# Mutating a minibinder against an Agaricomycotina oxidoreductase

A protein surface that mixes nonpolar side chains with charged ones poses a problem of balance: a binder must cover the former without depriving the latter of water or polar partners. The site considered here is such a surface, a largely helical region of a Gfo/Idh/MocA-like oxidoreductase C-terminal domain-containing protein from Agaricomycotina.

Target sequence: MRALIKEGKLPDLIDFESRFDVLANWPMGPPGTGSGISYGLGTHLLDQAIALFGKPKAVTAMLINARGIGHPEVEDSFIMHLRYRDSPVIVTLRSVTHSVLSKQVRFIARSLNSSYVKYGLDVQSDQLMKQGMKATDIGFGEEPQEGWGEYGYIVDGKPVFEKIRTHTGSYLDYYRNVGDAIHGRAQLEVTPEDAELGIRIIEVARQSSQEGRTIEVEF

Starting minibinder, 66 residues with two helices: MDDILDEFDDDDELDQFLEDFAKELTDRVRQKNPSMTDRQYRLLFNYYLNKFRDAIIILKAEREAQ

Structure prediction before any mutation:
Amino acid sequence: MRALIKEGKLPDLIDFESRFDVLANWPMGPPGTGSGISYGLGTHLLDQAIALFGKPKAVTAMLINARGIGHPEVEDSFIMHLRYRDSPVIVTLRSVTHSVLSKQVRFIARSLNSSYVKYGLDVQSDQLMKQGMKATDIGFGEEPQEGWGEYGYIVDGKPVFEKIRTHTGSYLDYYRNVGDAIHGRAQLEVTPEDAELGIRIIEVARQSSQEGRTIEVEF
Amino acid sequence: MDDILDEFDDDDELDQFLEDFAKELTDRVRQKNPSMTDRQYRLLFNYYLNKFRDAIIILKAEREAQ
């Protein structure tokens, strides 16, 4: 997806949705420690959104405990919408723990004349955690074609669609960068300033949810 | 990252290093932004520590695949 943006194939985005939806039976951690899913998975989604779009001007969010397990004040589901000063884009970030679907949406991106959709989470993470595969199993890290992204665009007023092969290990590349930075071999791709920005956005999202309104913020 | 997995014989020693590194990064942010609240500091520290712990888990799994 980032490659399509860099190549100018998704110009002037109008919609960007990033989701990390799972089916899980374990509770979130205790309150006050950043244990809710908005910190666990929301920081990952925000790291990507900050890299693509920078600082938002407004946040609208809902954080809930949908499953009724664990601490009721610790969210196991969220949705947040980010708005920007210099772009009409609406960025939507979502993660839930009650997603009973055979195919999970990962990304949706729309420009006026081109769109992209990607299904499926990180293949290696899913294989290790949900399917019980080991890293040495045959097919580890390979995504079936059904999980590939689809790119749509307009030619002579008519839509054309093509599959975009998933880059194997893209989620793993994030953690390789983290490991290299720990070892002193690289700079963190998510800068400390951007990580702090992500935390601040989540805190504003909690305020938005508590107050039931959009919060306009200068970040 | 192969080197970080080899530098520590003890998982507790590795984890302490990850905590120290998370603290170093969080302190760096607070130095540049002294209005950061104690809550924001704790959340950022936990963000780094959890990301570093996740990185080690994933890289160990990748190492076994080789």

All structures and binding effects described here are computed rather than measured. Each candidate is made from, and compared with, the best design so far, called the template. Mutations always refer to the binder.

## 1. Y47W

Y47W is predicted to weaken binding relative to the starting design. The original tyrosine, on binder helix 2, rests against target T43 and A195 and hydrogen-bonds to target D47. With tryptophan, the complex cannot be modelled reliably. The larger ring, which lacks the hydroxyl, may be unable to reproduce this fit.

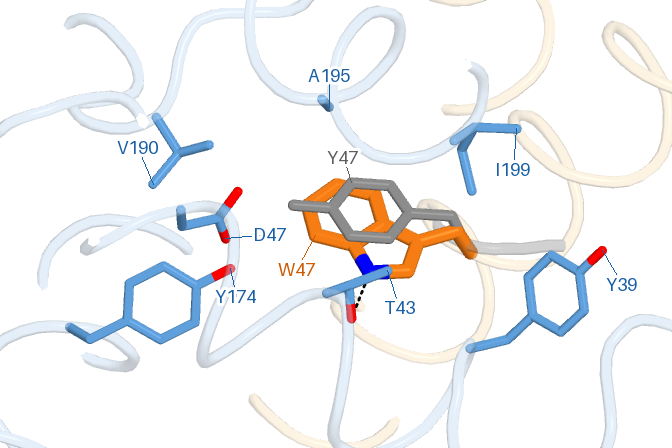
Y47W near target T43, D47 and A195, with the old side chain gray, the new one orange and target residues blue. Throughout, dashed lines are the polar contacts of just the one model drawn; only those that persist from model to model count as bonds in the text.

## 2. E62Q

E62Q is expected to leave affinity about the same and is not retained. Near the end of binder helix 2, neutral glutamine preserves the contact with target L172 but gives up the salt bridge to target R176. That ion pair therefore appears to contribute little.

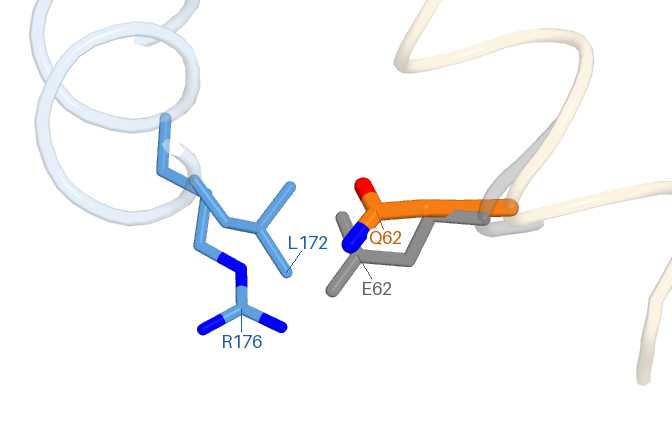
E62Q beside target L172 and R176.

## 3. E7D+F21V+L43F+L44Q

The candidate E7D+F21V+L43F+L44Q is predicted to bind worse. In the template, binder E7 hydrogen-bonds to target H183, binder F21 covers target A181 and I182, binder L43 meets target Y39, I199 and E203, and binder L44 lies against target A195 and E196. The candidate has no dependable binding geometry. Shrinking position 21 or making position 44 polar could disrupt hydrophobic packing, but the effects cannot be separated.

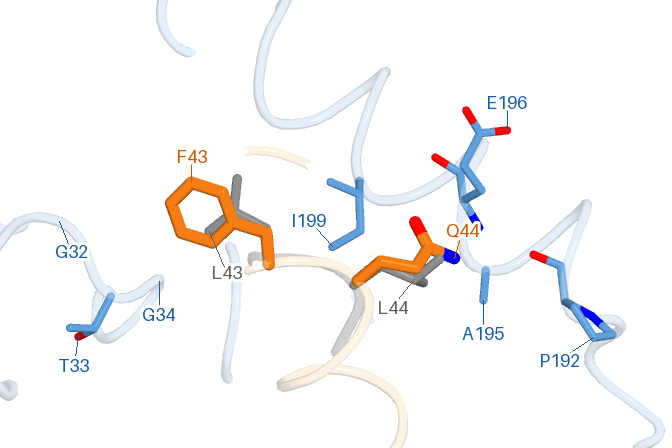
L43F and L44Q, overlaid on the template's pose, near target T33, A195, E196 and I199.

## 4. M1S+I58V

M1S+I58V is predicted to strengthen binding and becomes the template. The N-terminal serine only grazes target H183 and R185, while the valine on binder helix 2 meets target Y175 as isoleucine does. Elsewhere, binder Y47 gains packing against target D47, and binder K51 gains a salt bridge to that aspartate and a hydrogen bond to target Y174. The helix may seat differently, though neither mutation can be credited alone.

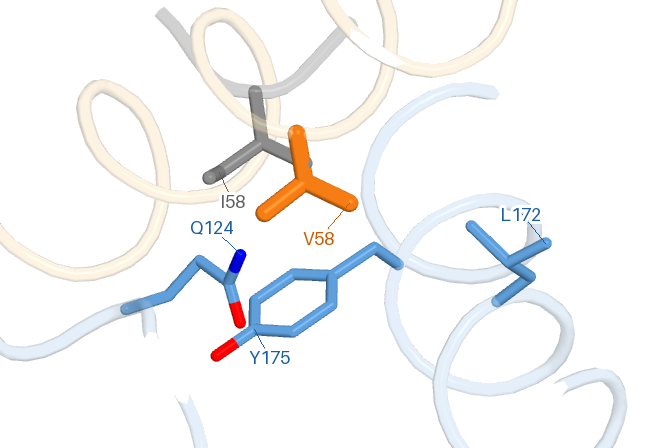
I58V with target Q124, L172 and Y175.

## 5. Y47L+A55E

Y47L+A55E is expected to reduce affinity sharply, and no reliable complex emerges. Leucine cannot supply the tyrosine's hydrogen bond to target D47. Further along binder helix 2, glutamate brings bulk and charge to the place where alanine sits against target Y175 and V178. Either change could be responsible.

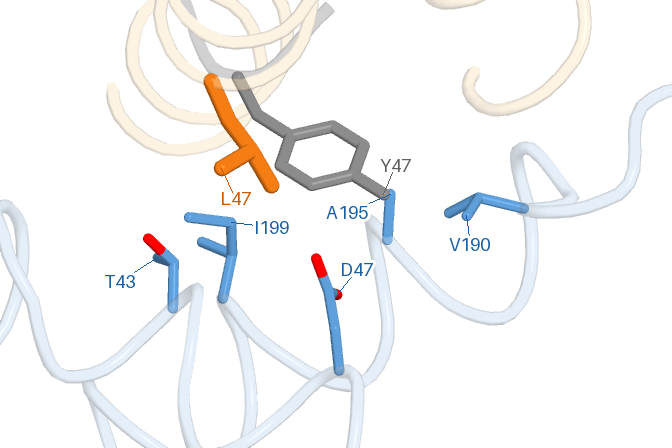
Y47L among target T43, D47, V190, A195 and I199.

## 6. Y48F

With Y48F, the candidate is predicted to bind far better, and the mutation is carried forward. On binder helix 2, tyrosine contacts target A195, whereas phenylalanine also reaches target P192. Binder L44 gains contact with target E196, although binder K51 loses its salt bridge to target D47. Since only a hydroxyl is removed, a likely explanation is that this nonpolar patch prefers a ring with no polar group to strip of water.

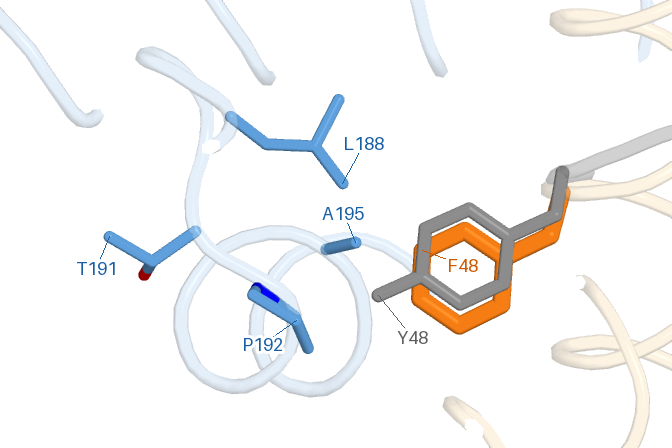
Y48F near target L188, T191, P192 and A195.

## 7. V29A

V29A is predicted to weaken binding. Valine on binder helix 1 fits against target P192 and E196, which alanine scarcely reaches. Binder L25, K32 and L44 pick up contacts with target P192, E193 and I199, respectively, but these apparently do not compensate for the missing methyl groups.

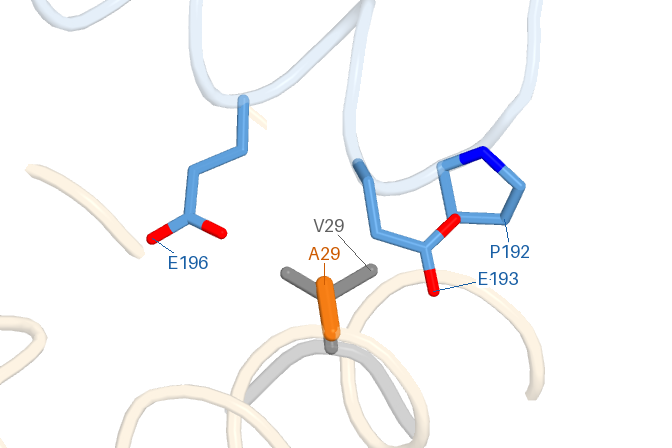
V29A facing target P192, E193 and E196.

## 8. R39Q+L44P

The pair R39Q+L44P is predicted to weaken binding greatly. In the template, binder R39 hydrogen-bonds to target Y39 and forms a salt bridge with target E203, while lying near the like charge of target R206. Glutamine cannot maintain the ion pair. Proline removes the leucine that meets target A195 and E196 and, lacking a backbone NH, may distort binder helix 2. Without a trustworthy model of the complex, the cause remains uncertain.

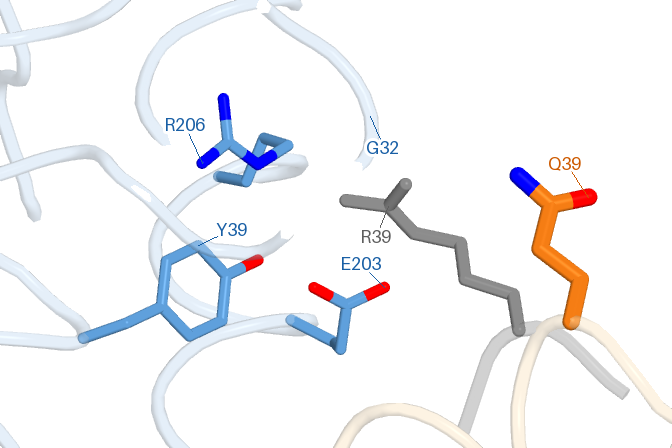
R39Q, superimposed on the template's pose, with target G32, Y39, E203 and R206.

## 9. E7T+V29A

Together, E7T+V29A are expected to reduce affinity. Threonine in the binder's N-terminal loop loses the hydrogen bond to target H183, and alanine again falls short of target P192 and E196. Because V29A is unfavorable alone, this result does not establish a separate cost for E7T.

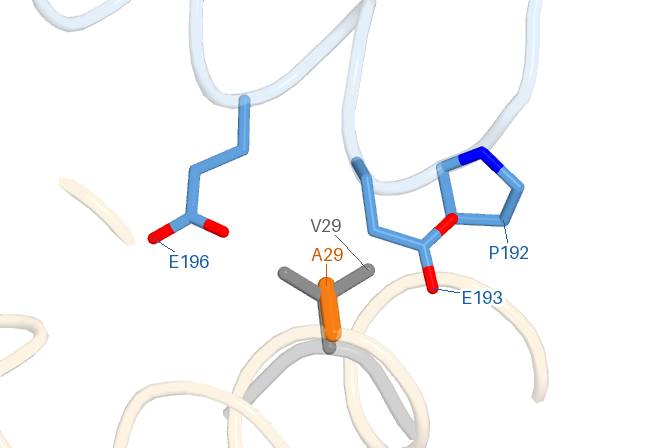
V29A in this candidate, beside target P192, E193 and E196.

## 10. S1Y

The S1Y candidate is predicted to bind worse. Serine at the binder's N terminus makes only glancing contact with target H183 and R185, and tyrosine finds no lasting partner. These contacts do not explain the result.

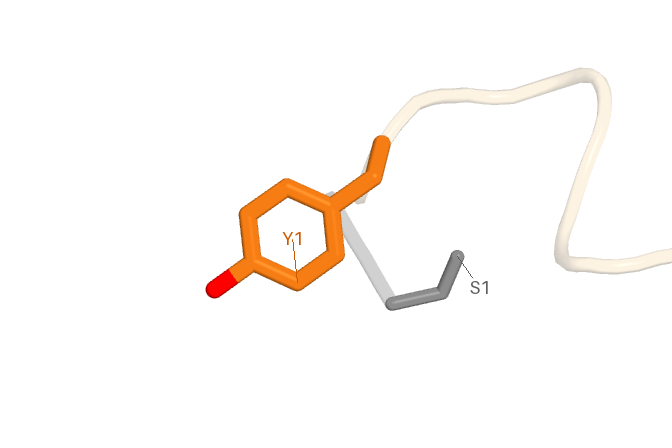
S1Y, with the template laid onto the new pose and no target residue close enough to draw.

## 11. K32H+F52Y

K32H+F52Y is expected to reduce affinity substantially. On binder helix 1, histidine loses the lysine's salt bridge to target E193. On helix 2, tyrosine still meets target V178 and I182, but brings a hydroxyl to a hydrophobic patch. Binder F21 and A61 also lose contact with target A181 and A135, respectively. The missing ion pair and the added polarity are both plausible causes.

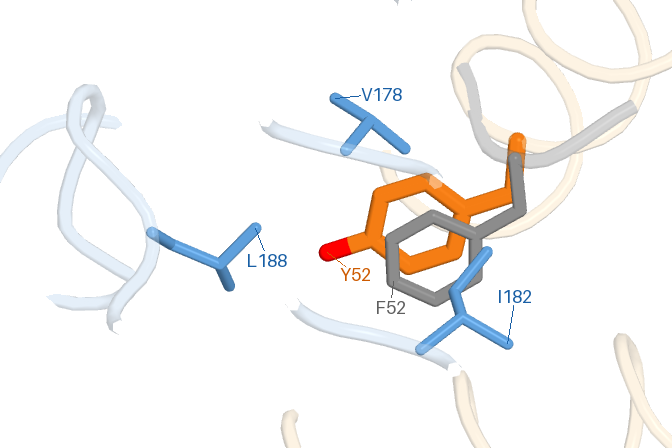
F52Y against target V178, I182 and L188.

## 12. S1N+L18F+N33F+E64R

The combination S1N+L18F+N33F+E64R is predicted to bind worse. Binder positions 1 and 64 lose already marginal contacts, and position 18 on helix 1 stays against target I182. The clearest change lies in the loop between the binder's helices, where N33F removes a hydrogen bond to target E196 and binder M36 loses contact with the same glutamate. This loosening may account for the outcome.

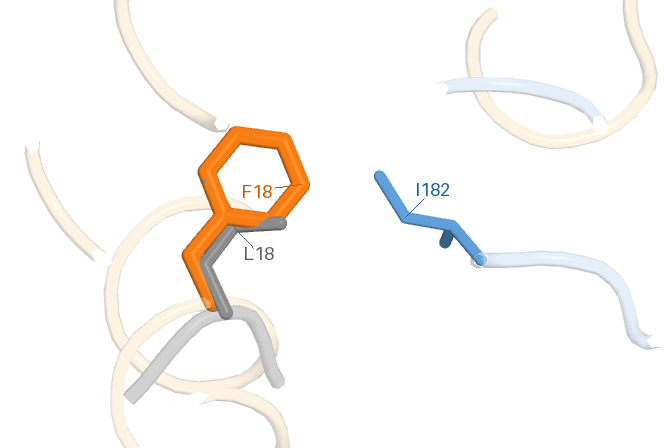
L18F next to target I182.

## 13. Q40S+L44F

Q40S+L44F is predicted to weaken binding markedly. On binder helix 2, serine forfeits only the glutamine's faint contacts with target I199 and R200. Phenylalanine keeps target E196 but trades target A195 for I199. Among other shifts, binder M36 leaves target E196 and binder R39 loses its hydrogen bond to target Y39, suggesting that the ring fits poorly in the leucine's space.

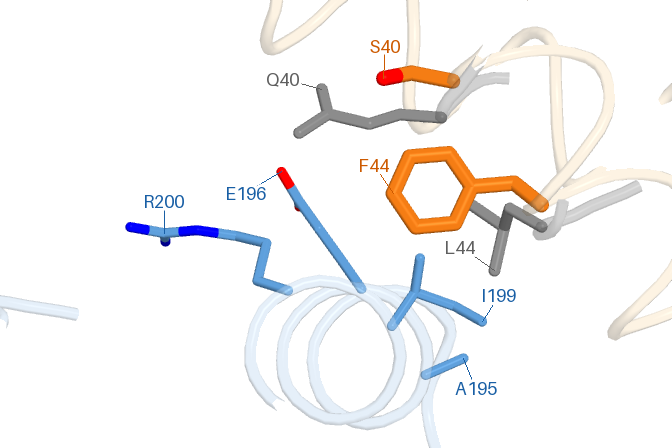
L44F and Q40S near target A195, E196, I199 and R200.

## 14. D3S+F21Y+N33D+Q40R

D3S+F21Y+N33D+Q40R is expected to enhance affinity, and all four mutations enter the template. Where glutamine hardly engages the surface, binder R40 extends along target E196, R200 and E203, forming salt bridges with the glutamates despite the neighboring positive charge. Binder R39 and L43 relinquish target E203, while binder I4, L25 and L44 gain contacts with target G179, P192 and I199, respectively.

D3S and F21Y leave their own contacts essentially unchanged. N33D replaces a hydrogen bond to target E196 with a contact between like charges. The arginine is thus the most plausible source of the gain, although no candidate isolates it.

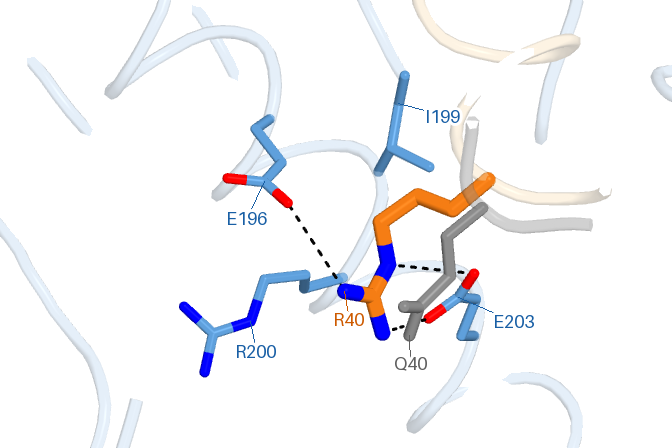
Q40R with target E196, I199, R200 and E203.

## 15. E7K+L43F

With E7K+L43F, predicted binding is essentially unchanged, so the template stays. Lysine loses the hydrogen bond to target H183, while phenylalanine keeps the leucine's contacts with target T33, Y39 and I199 and adds target G34. Both mutations may be tolerated, or their effects may cancel.

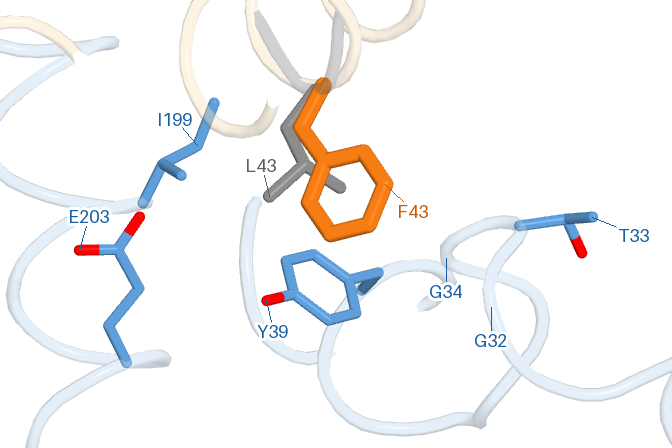
L43F beside target T33, G34, Y39 and I199.

## 16. R42L+L44F

The candidate R42L+L44F is predicted to bind far worse. Position 42 on binder helix 2 merely brushes a target loop, at T33 before and G32 after. Phenylalanine again loses target A195, binder L25 leaves target P192, and binder V29 and M36 leave target E196. A large loss with two different accompanying mutations points to L44F, perhaps because its bulk displaces neighboring residues. In both cases binder K51 regains its salt bridge to target D47, which is evidently insufficient.

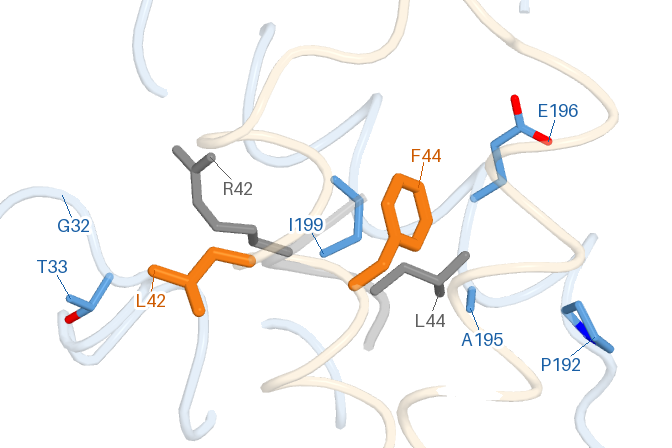
L44F and R42L near target G32, T33, P192, A195, E196 and I199.

## Final design and site preferences

The best design is candidate 14, which carries M1S+D3S+F21Y+N33D+Q40R+Y48F+I58V and is predicted to bind far better than the start, with a confidently modelled interface.

Final sequence: SDSILDEFDDDDELDQFLEDYAKELTDRVRQKDPSMTDRRYRLLFNYFLNKFRDAIIVLKAEREAQ

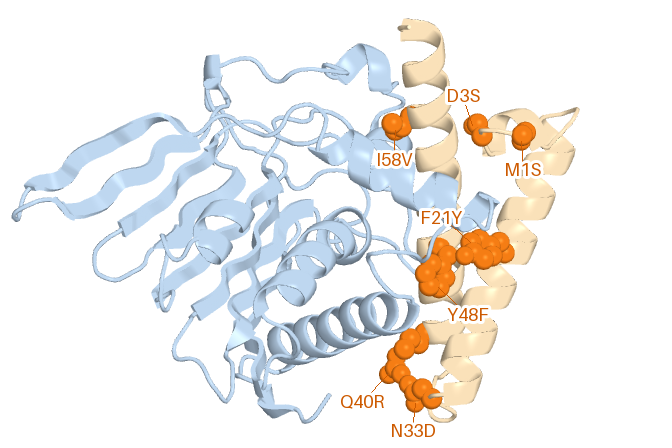
The final complex, with the target pale blue, the binder pale orange and side chains that differ from the start as orange spheres.

The predictions favor closely fitted nonpolar side chains around target P192, A195 and E196: phenylalanine at binder position 48, valine at 29 and, on evidence from combined mutations, leucine at 44. Target I182 is covered by binder I4, F17, L18, Y21 and F52, although their individual contributions are unresolved. For polar contacts, the favored design places binder Y47 at target D47, binder K32 at target E193 and binder R40 at target E196 and E203. Ion pairs are not equally valuable, since the one made by binder E62 appears dispensable.

The predictions argue against a ring hydroxyl at binder position 48, alanine at 29, tryptophan at 47 and tyrosine at 1. Less directly, they disfavor aromatic, polar or helix-breaking replacements at 44, and suggest caution with leucine at 47, tyrosine at 52 and a charge at 55.